Target, a PIN domain-containing protein from Leptospira: MKVYLSASFLVPLLQSDKKETIKNLLLTSIDSNTRFFTSVYSIHLVFTILGVVSAEKKKMILRNLEDLTDQIFPISMNEIRSELLLSEGLGLEQVSALNEGMDVFYHYGKDEFLNHPLLKIRNFLRETN

Starting design, a 79-residue minibinder: GLKRRRILLDRMLYRVFLADNADDLPEILRKLEEKGEENSEMGNKIKAVIAKLSYGIENRLELSDYEEIIKEYKELVAQ

Folding the sequences together gives this model.
């Protein structure tokens, strides 16, 4: 199973008082065949959401993402063109996940993501309450 | 398997702790430097722990190594 880790999922793991709970939910629902992925765009969003952070915190984020993921995808004009052509309201993270053949998109938040037939959305916020 | 995933996630949480607490000791060291005490026993301990925090953030240490770094940090700041 190929899993895309979105910025909205990664930020609570890095700073929320719920990070241990999210970790435990993750561990109970994955197996040895699960592979984690993200993109350079999601990393940029993580830094944007966190705002002003120390160099040590930036190093920590990059090291953890390199440890957790099998690959961090680049964003090319193909993703931008796909986002413009898909009138379904999909964001660039979901488009990247679709283009790279991900099975599941991890989210944590109140926002609704539009489902796509080829990309399941999992919202951890509903599982932590 | 699941043991490897557990180690990766626990290491992430330890690194979060190190990064969240990385700024306190350089401030304390700077205050010692203003007094000319940066090479005292306390100043040298602070320098050593600062280096260990950075090393633990950047490298893949064993979980017990992170636990030792965190213990040493906590003992130092409790003074």
């Amino acid at each position: 199973m190929k899993v895309y880790l979105s910025a909205s999922f990664l930020v609570p793991l890095l700073q929320s008082d719920k990070k241990e709970t999210i970790k435990n939910l993750l561990l109970t629902s994955i197996d040895s065949n699960t592979r984690f992925f993200t993109s350079v765009y999601s990393i940029h969003l993580v830094f944007t959401i966190l705002g002003v952070v120390s160099a040590e915190k930036k190093k920590m984020i990059l090291r953890n993402l390199e440890d957790l993921t099998d690959q961090i995808f680049p964003i090319s004009m193909n993703e931008i063109r796909s986002e413009l052509l898909l009138s379904e309201g999909l964001g660039l993270e979901q488009v990247s996940a679709l283009n790279e053949g991900m099975d599941v998109f991890y989210h944590y938040g109140k926002d609704e993501f539009l489902n796509h037939p080829l990309l399941k959305i999992r919202n951890f916020l509903r599982e932590t309450n | 398997g699941l043991k490897r995933r557990r180690i990766l996630l626990d290491r992430m949480l330890y690194r979060v702790f190190l990064a969240d607490n990385a700024d306190d000791l350089p401030e304390i060291l700077r205050k010692l430097e203003e007094k000319g005490e940066e090479n005292s026993e306390m100043g040298n301990k602070i320098k050593a722990v600062i280096a260990k925090l950075s090393y633990g953030i950047e490298n893949r240490l064993e979980l017990s190594d992170y636990e030792e770094i965190i213990k040493e940090y906590k003992e130092l700041v409790a003074q």

The site was a mostly helical face of the target, with nonpolar side chains such as L26, L27, I30 and M60 set among charged ones such as K19, K23, K57 and D67. The binder laid its first helix along this face, while its second helix and the following loop met the target between E56 and D67. No binding was measured, and every structure and outcome here is a computed prediction. Each round tested a mutation on the current lead, initially the starting design.

Round 1 tested R6L in the binder's first helix, where the arginine rested on target L27, close to the like charge of target K23. The variant was predicted to perform worse against the target than the current lead. It could not be placed reliably, so no contacts explained the loss. Any relief of charge repulsion was apparently outweighed, perhaps because this position suited a long, polar side chain.

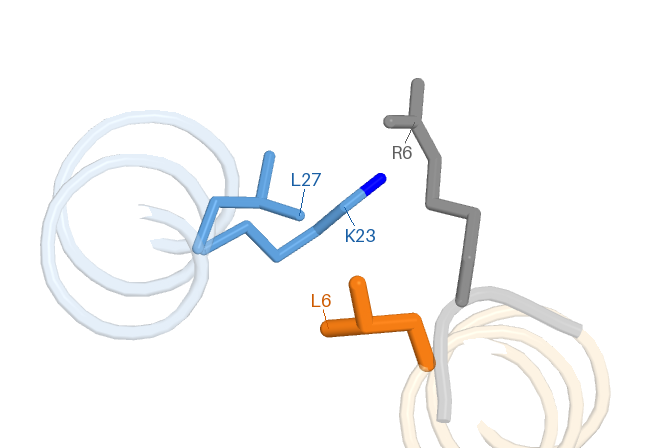
R6L beside target K23 and L27, with the old side chain in gray, the new one in orange and target residues in blue. Dashes in these pictures mark polar contacts in a single prediction; the description keeps to bonds found in a majority of the models.

Round 2 moved one residue back, to R5S. This arginine lay against target I30 and F36 and hydrogen-bonded to the backbone of target T34, near the like charge of R35. The mutation left the binder's predicted hold far looser than that of the current lead. No dependable pose emerged, but serine was probably too short to reach that backbone or replace the packing.

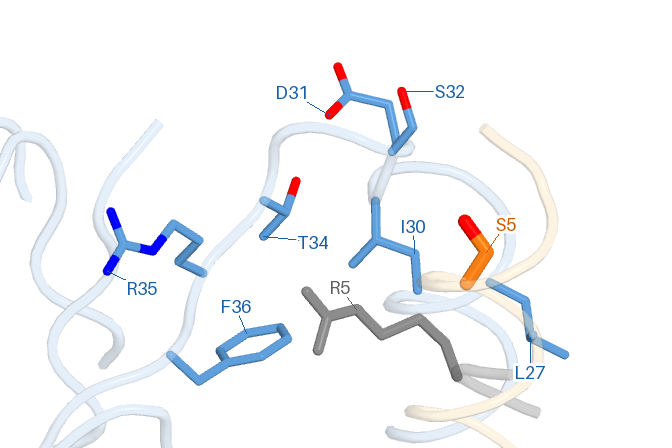
R5S with target I30, T34, R35, F36 and their neighbors.

Round 3 made I57E in the second helix, where isoleucine sat against target E56, K59 and M60. According to the prediction, the variant bound far worse than the current lead. Its placement was uncertain, though a carboxylate would plausibly have been unwelcome between the target's nonpolar M60 and acidic E56.

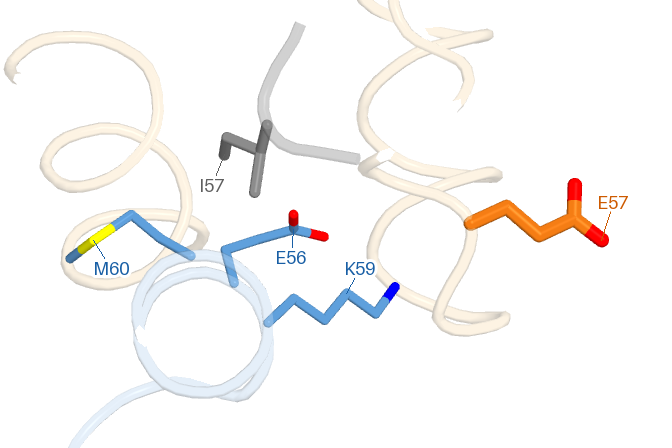
I57E laid onto the earlier design's pose, with target E56, K59 and M60.

Round 4 tested R15I, replacing a first-helix arginine that leaned on target R63, hydrogen-bonded to N64 and formed a salt bridge with D67. The mutant was expected to bind less avidly than the current lead. The model settled on no clear arrangement. Isoleucine's inability to supply either polar interaction was the likely cost.

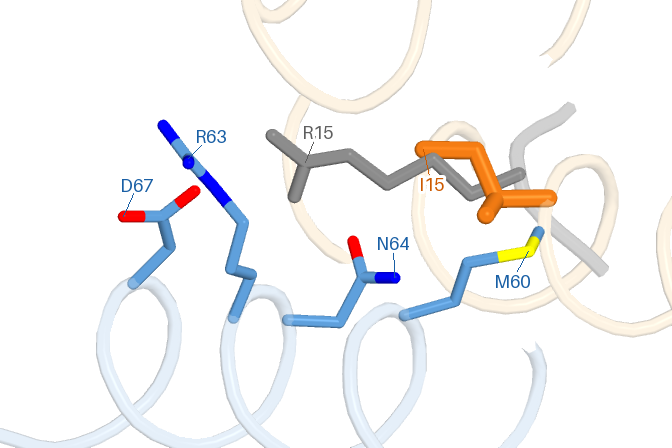
R15I facing target M60, R63, N64 and D67.

Round 5 made L2E near the binder's amino terminus, where leucine touched target I30. Predicted binding was far worse than that of the current lead. Without a trustworthy pose the cause could only be inferred, but a charged side chain was a poor match for the target isoleucine and may have freed this end of the helix.

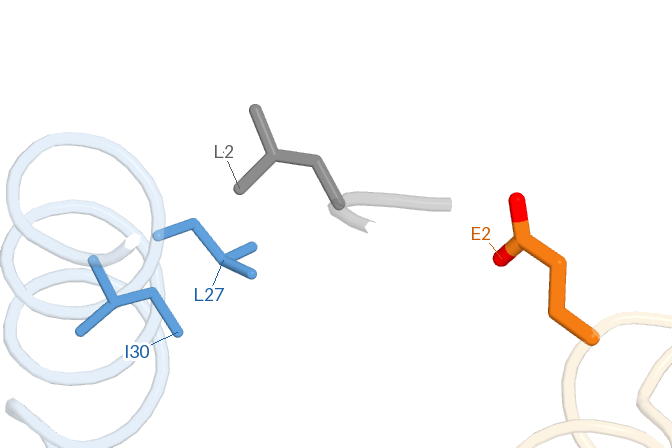
L2E superimposed on the earlier design's pose, near target L27 and I30.

Round 6 returned to the arginine that met target I30, F36 and the T34 backbone, this time with R5F. When it was modeled, the complex was strongly destabilized relative to the current lead, and its geometry was left unresolved. Phenylalanine offered bulk without a charge or a side-chain hydrogen-bond donor, so together with serine it suggested that size alone was not enough here.

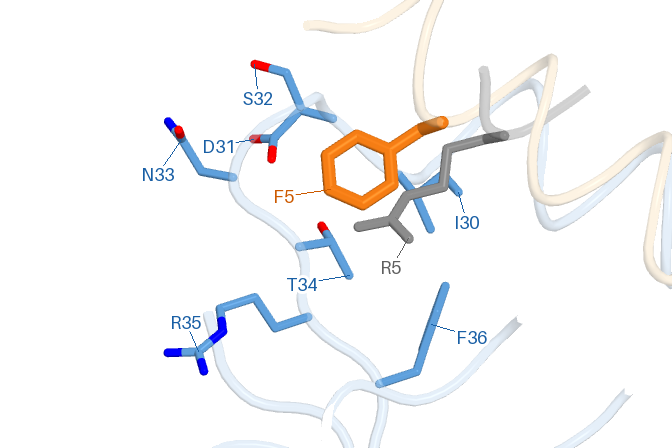
R5F against the target stretch from I30 to F36.

Round 7 tested R60Q in the loop after the binder's second helix, where arginine lay against target D67 and paired with its charge. The variant was predicted to perform far worse than the current lead. It had no reliable pose, but neutral glutamine could not have kept the salt bridge, which probably helped secure the loop. The starting design remained the lead.

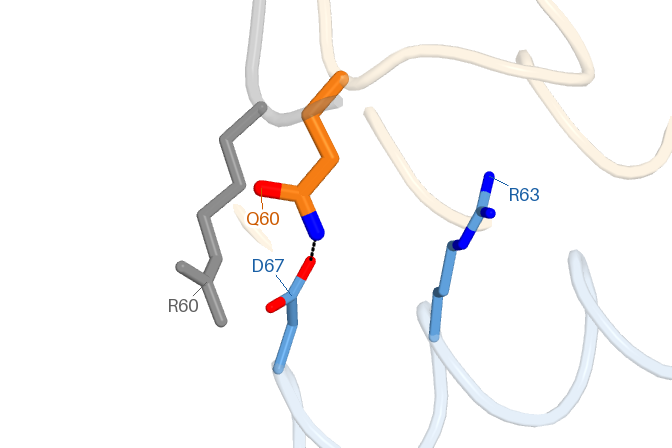
R60Q near target R63 and D67.

Round 8 made L13A in the first helix, where the binder's leucine pressed against target K19 and K23. The mutation left the predicted hold far tighter than that of the current lead. Alanine kept the contact with K19 but no longer reached K23, and binder L8 now met target L68. The leucine may have crowded the two lysines, with the smaller residue letting the helix seat better. L13A was carried forward.

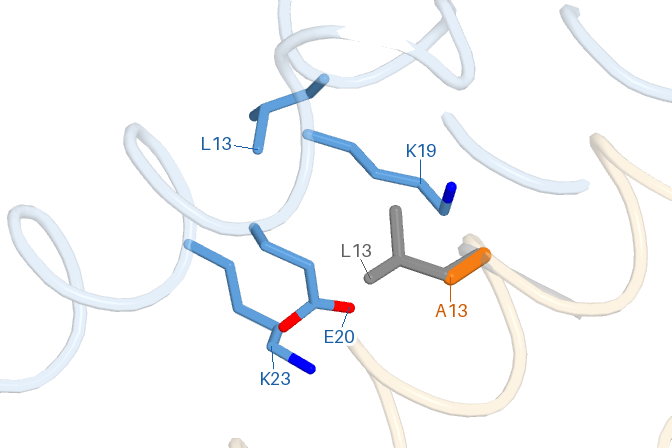
Binder mutation L13A among target L13, K19, E20 and K23.

Round 9 tested P26N, replacing a first-helix proline that had no consistent contact with the target. According to the prediction, the variant bound better than the current lead. The asparagine only grazed target E56, but binder D23 gained a hydrogen bond to target S54 and a salt bridge with target K57. The binder's own S54 also hydrogen-bonded to target E56, while binder R11 lost its salt bridge with target D67. The benefit was probably indirect, with removal of the proline letting the nearby backbone adjust. P26N joined the lead.

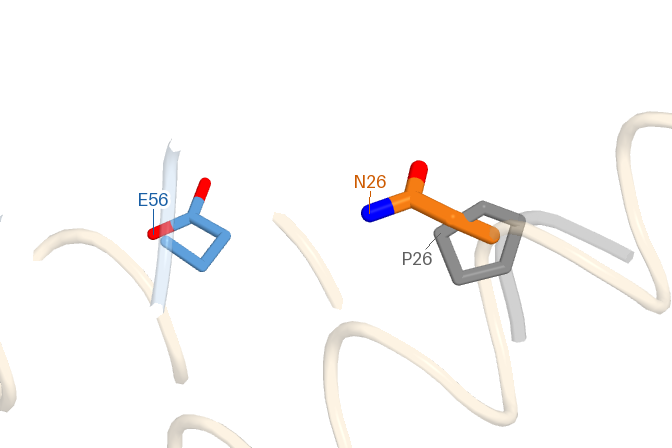
P26N near target E56, with the old binder laid onto the new pose.

Round 10 made A19N, at a first-helix alanine tucked against target K57 and M60. The mutant was expected to bind far less avidly than the current lead. Asparagine kept only the M60 contact, and changes ran along the helix. Binder L8 left target L68, binder M12 lost its backbone hydrogen bond to target N64, and binder V16 left target Q15. New contacts, including a salt bridge from binder R5 to target D70, did not compensate. A larger, polar residue in this tight spot probably shifted the helix.

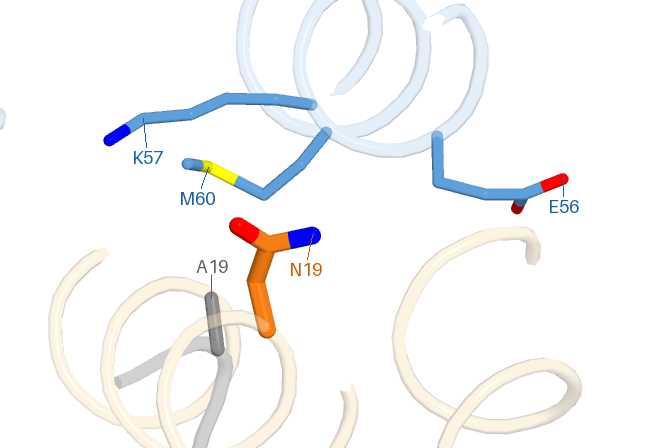
A19N beside target E56, K57 and M60.

Round 11 tested R6K, at the arginine resting on target L27. Predicted binding was on par with that of the current lead, and the mutation was not kept. Lysine made the same contact. Set beside the leucine result, this suggested that a long, flexible side chain with a charged tip mattered more than arginine itself.

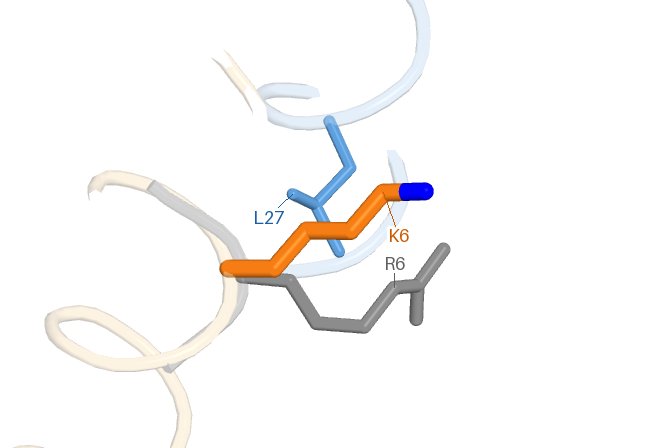
R6K next to target L27.

Round 12 made F17D, at a first-helix phenylalanine with no lasting target contact. When it was modeled, the complex was stabilized relative to the current lead. The aspartate formed a salt bridge with target K19, and the backbone of binder A13 gained a hydrogen bond to the same lysine, although binder R5 lost touch with target I30. Exchanging an unengaged ring for a complementary charge was the likely gain. F17D was carried forward with L13A and P26N.

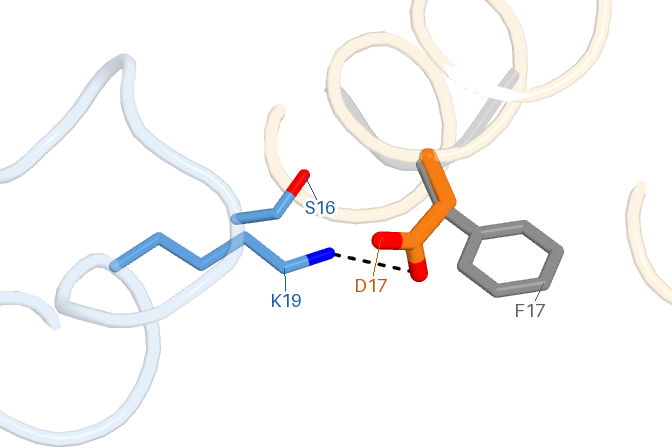
F17D with target S16 and K19.

Round 13 tested M12Q in the first helix. The methionine lay against target N64 and L68, and its backbone hydrogen-bonded to N64. The variant was predicted to perform on par with the current lead. Glutamine kept the N64 interactions and added a hydrogen bond to that residue's backbone, but gave up L68. The polar gain may have offset the nonpolar loss, and methionine stayed.

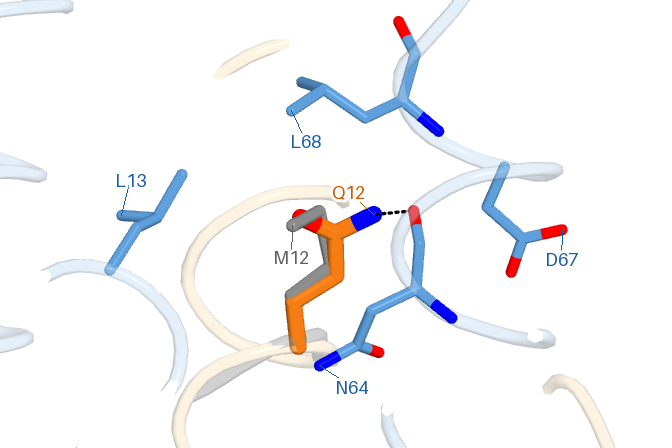
M12Q among target L13, N64, D67 and L68.

Round 14 made R5K, where the arginine now touched target F36 and hydrogen-bonded to the T34 backbone. The mutation left the predicted hold about as it was, so the current lead stood. Lysine preserved the hydrogen bond and lay against target I30, S32 and T34 instead of F36. Unlike serine or phenylalanine, it combined reach with a positively charged donor, which seemed to be what this position required.

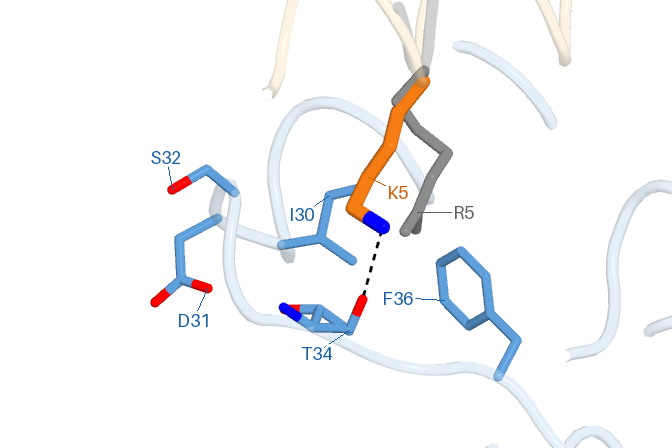
R5K with target I30, D31, S32, T34 and F36.

Round 15 tested I57L, at the second-helix isoleucine against target E56, K59 and M60. According to the prediction, the variant bound much as the current lead did, and it was not adopted. Leucine retained E56 and M60 but not K59. Target E56 exchanged its hydrogen bond with binder S54 for one with binder N26, and came near the like charge of binder D23. Given the glutamate result, nonpolar cover for target M60 appeared more important than the exact branching.

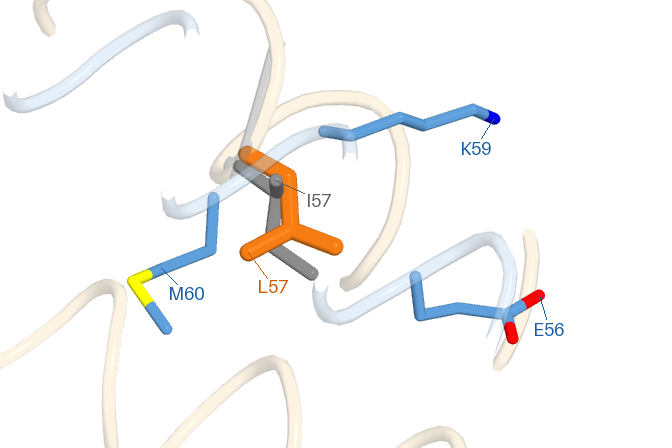
I57L against target E56, K59 and M60.

Round 16 made R15H. The arginine still hydrogen-bonded to target N64 and paired with D67, while lying against N64 and the like-charged R63. The mutant was expected to bind far less avidly than the current lead. Histidine kept a hydrogen bond to N64 and touched target M60, but the salt bridge was gone. Nearby, target L68 passed from binder L8 and M12 to binder L9, and M12 lost its backbone hydrogen bond. Both replacements at position 15 pointed to a need for a positive charge that could reach target D67.

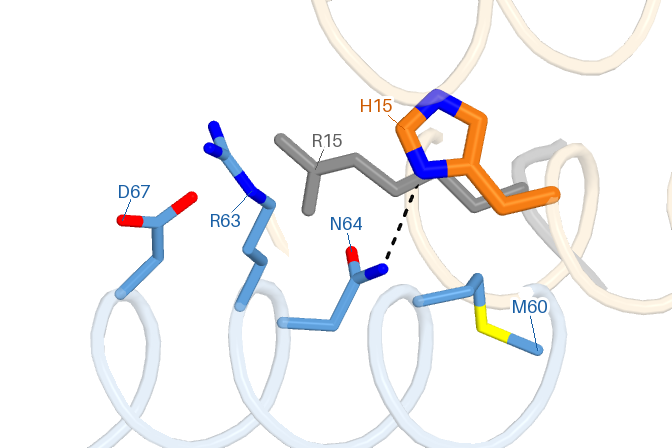
R15H facing target M60, R63, N64 and D67.

Round 17 tested E62P, at a binder loop residue that did not regularly touch the target. Predicted binding was on par with that of the current lead, which was retained. Proline likewise stayed clear of the target, and the loop apparently accommodated its more restricted backbone.

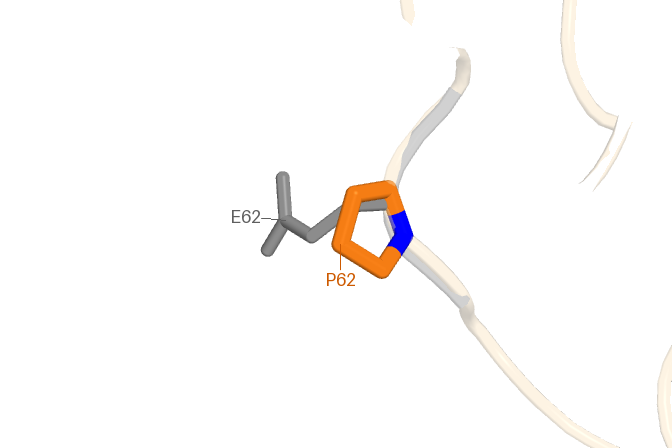
E62P, with no target residue close enough to be drawn.

Round 18 made A22V, at a first-helix alanine touching target E56. When it was modeled, the complex was essentially unaffected, and the current lead was unchanged. Valine made the same contact, suggesting that there was room for a little more bulk but nothing further for it to engage.

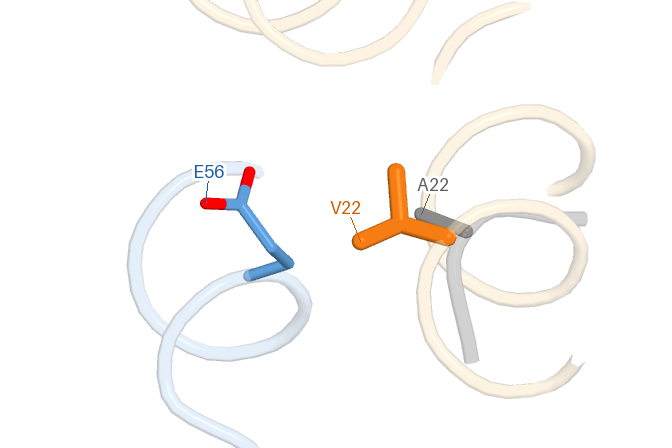
A22V beside target E56.

Round 19 tested L9F, at a first-helix leucine nestled against target K23, L26 and L27. The variant was predicted to perform on par with the current lead and was not kept. The ring held those contacts and extended to target F36 and L68, and binder M12 met target L14, but binder L8 lost its contact with L68. The larger side chain seemed to redistribute the packing without improving it.

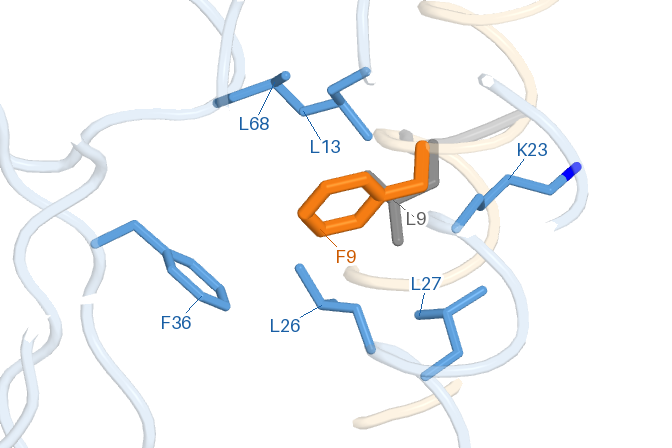
L9F among target L13, K23, L26, L27, F36 and L68.

The best design overall carried L13A, F17D and P26N. Its interface was modeled with confidence, and it was predicted to bind far better than the starting design.

Final sequence: GLKRRRILLDRMAYRVDLADNADDLNEILRKLEEKGEENSEMGNKIKAVIAKLSYGIENRLELSDYEEIIKEYKELVAQ

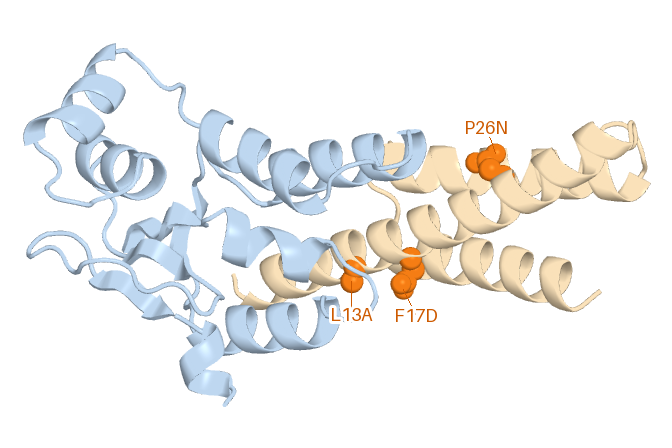
The whole final complex, with the target in pale blue, the binder in pale orange and the side chains that differ from the start as orange spheres.

The predictions favored a binder that covered the target's nonpolar residues and answered the charges around them. Binder L2, L8, L9, M12, V16 and I57 supplied much of the cover, over target I30, L68, L26, L27, L14 and M60. There was some latitude, since phenylalanine at binder position 9, glutamine at 12 and leucine at 57 were each tolerated without gain. Long, basic side chains were preferred at binder positions 5 and 6, where arginine or lysine served, and arginine was favored at 15 and 60, opposite target D67. Aspartates at binder positions 10, 17, 20 and 23 met target K23, K19 and K57, although only position 17 was tested directly.

The predictions also favored alanine at binder positions 13 and 19, where the helix seemed to need a close approach, and asparagine over proline at 26. They argued against leucine at 13 or asparagine at 19, glutamate at the nonpolar contacts made by positions 2 and 57, and giving up the long, positively charged side chain at 5, 6, 15 or 60, even where a like charge on the target lay nearby.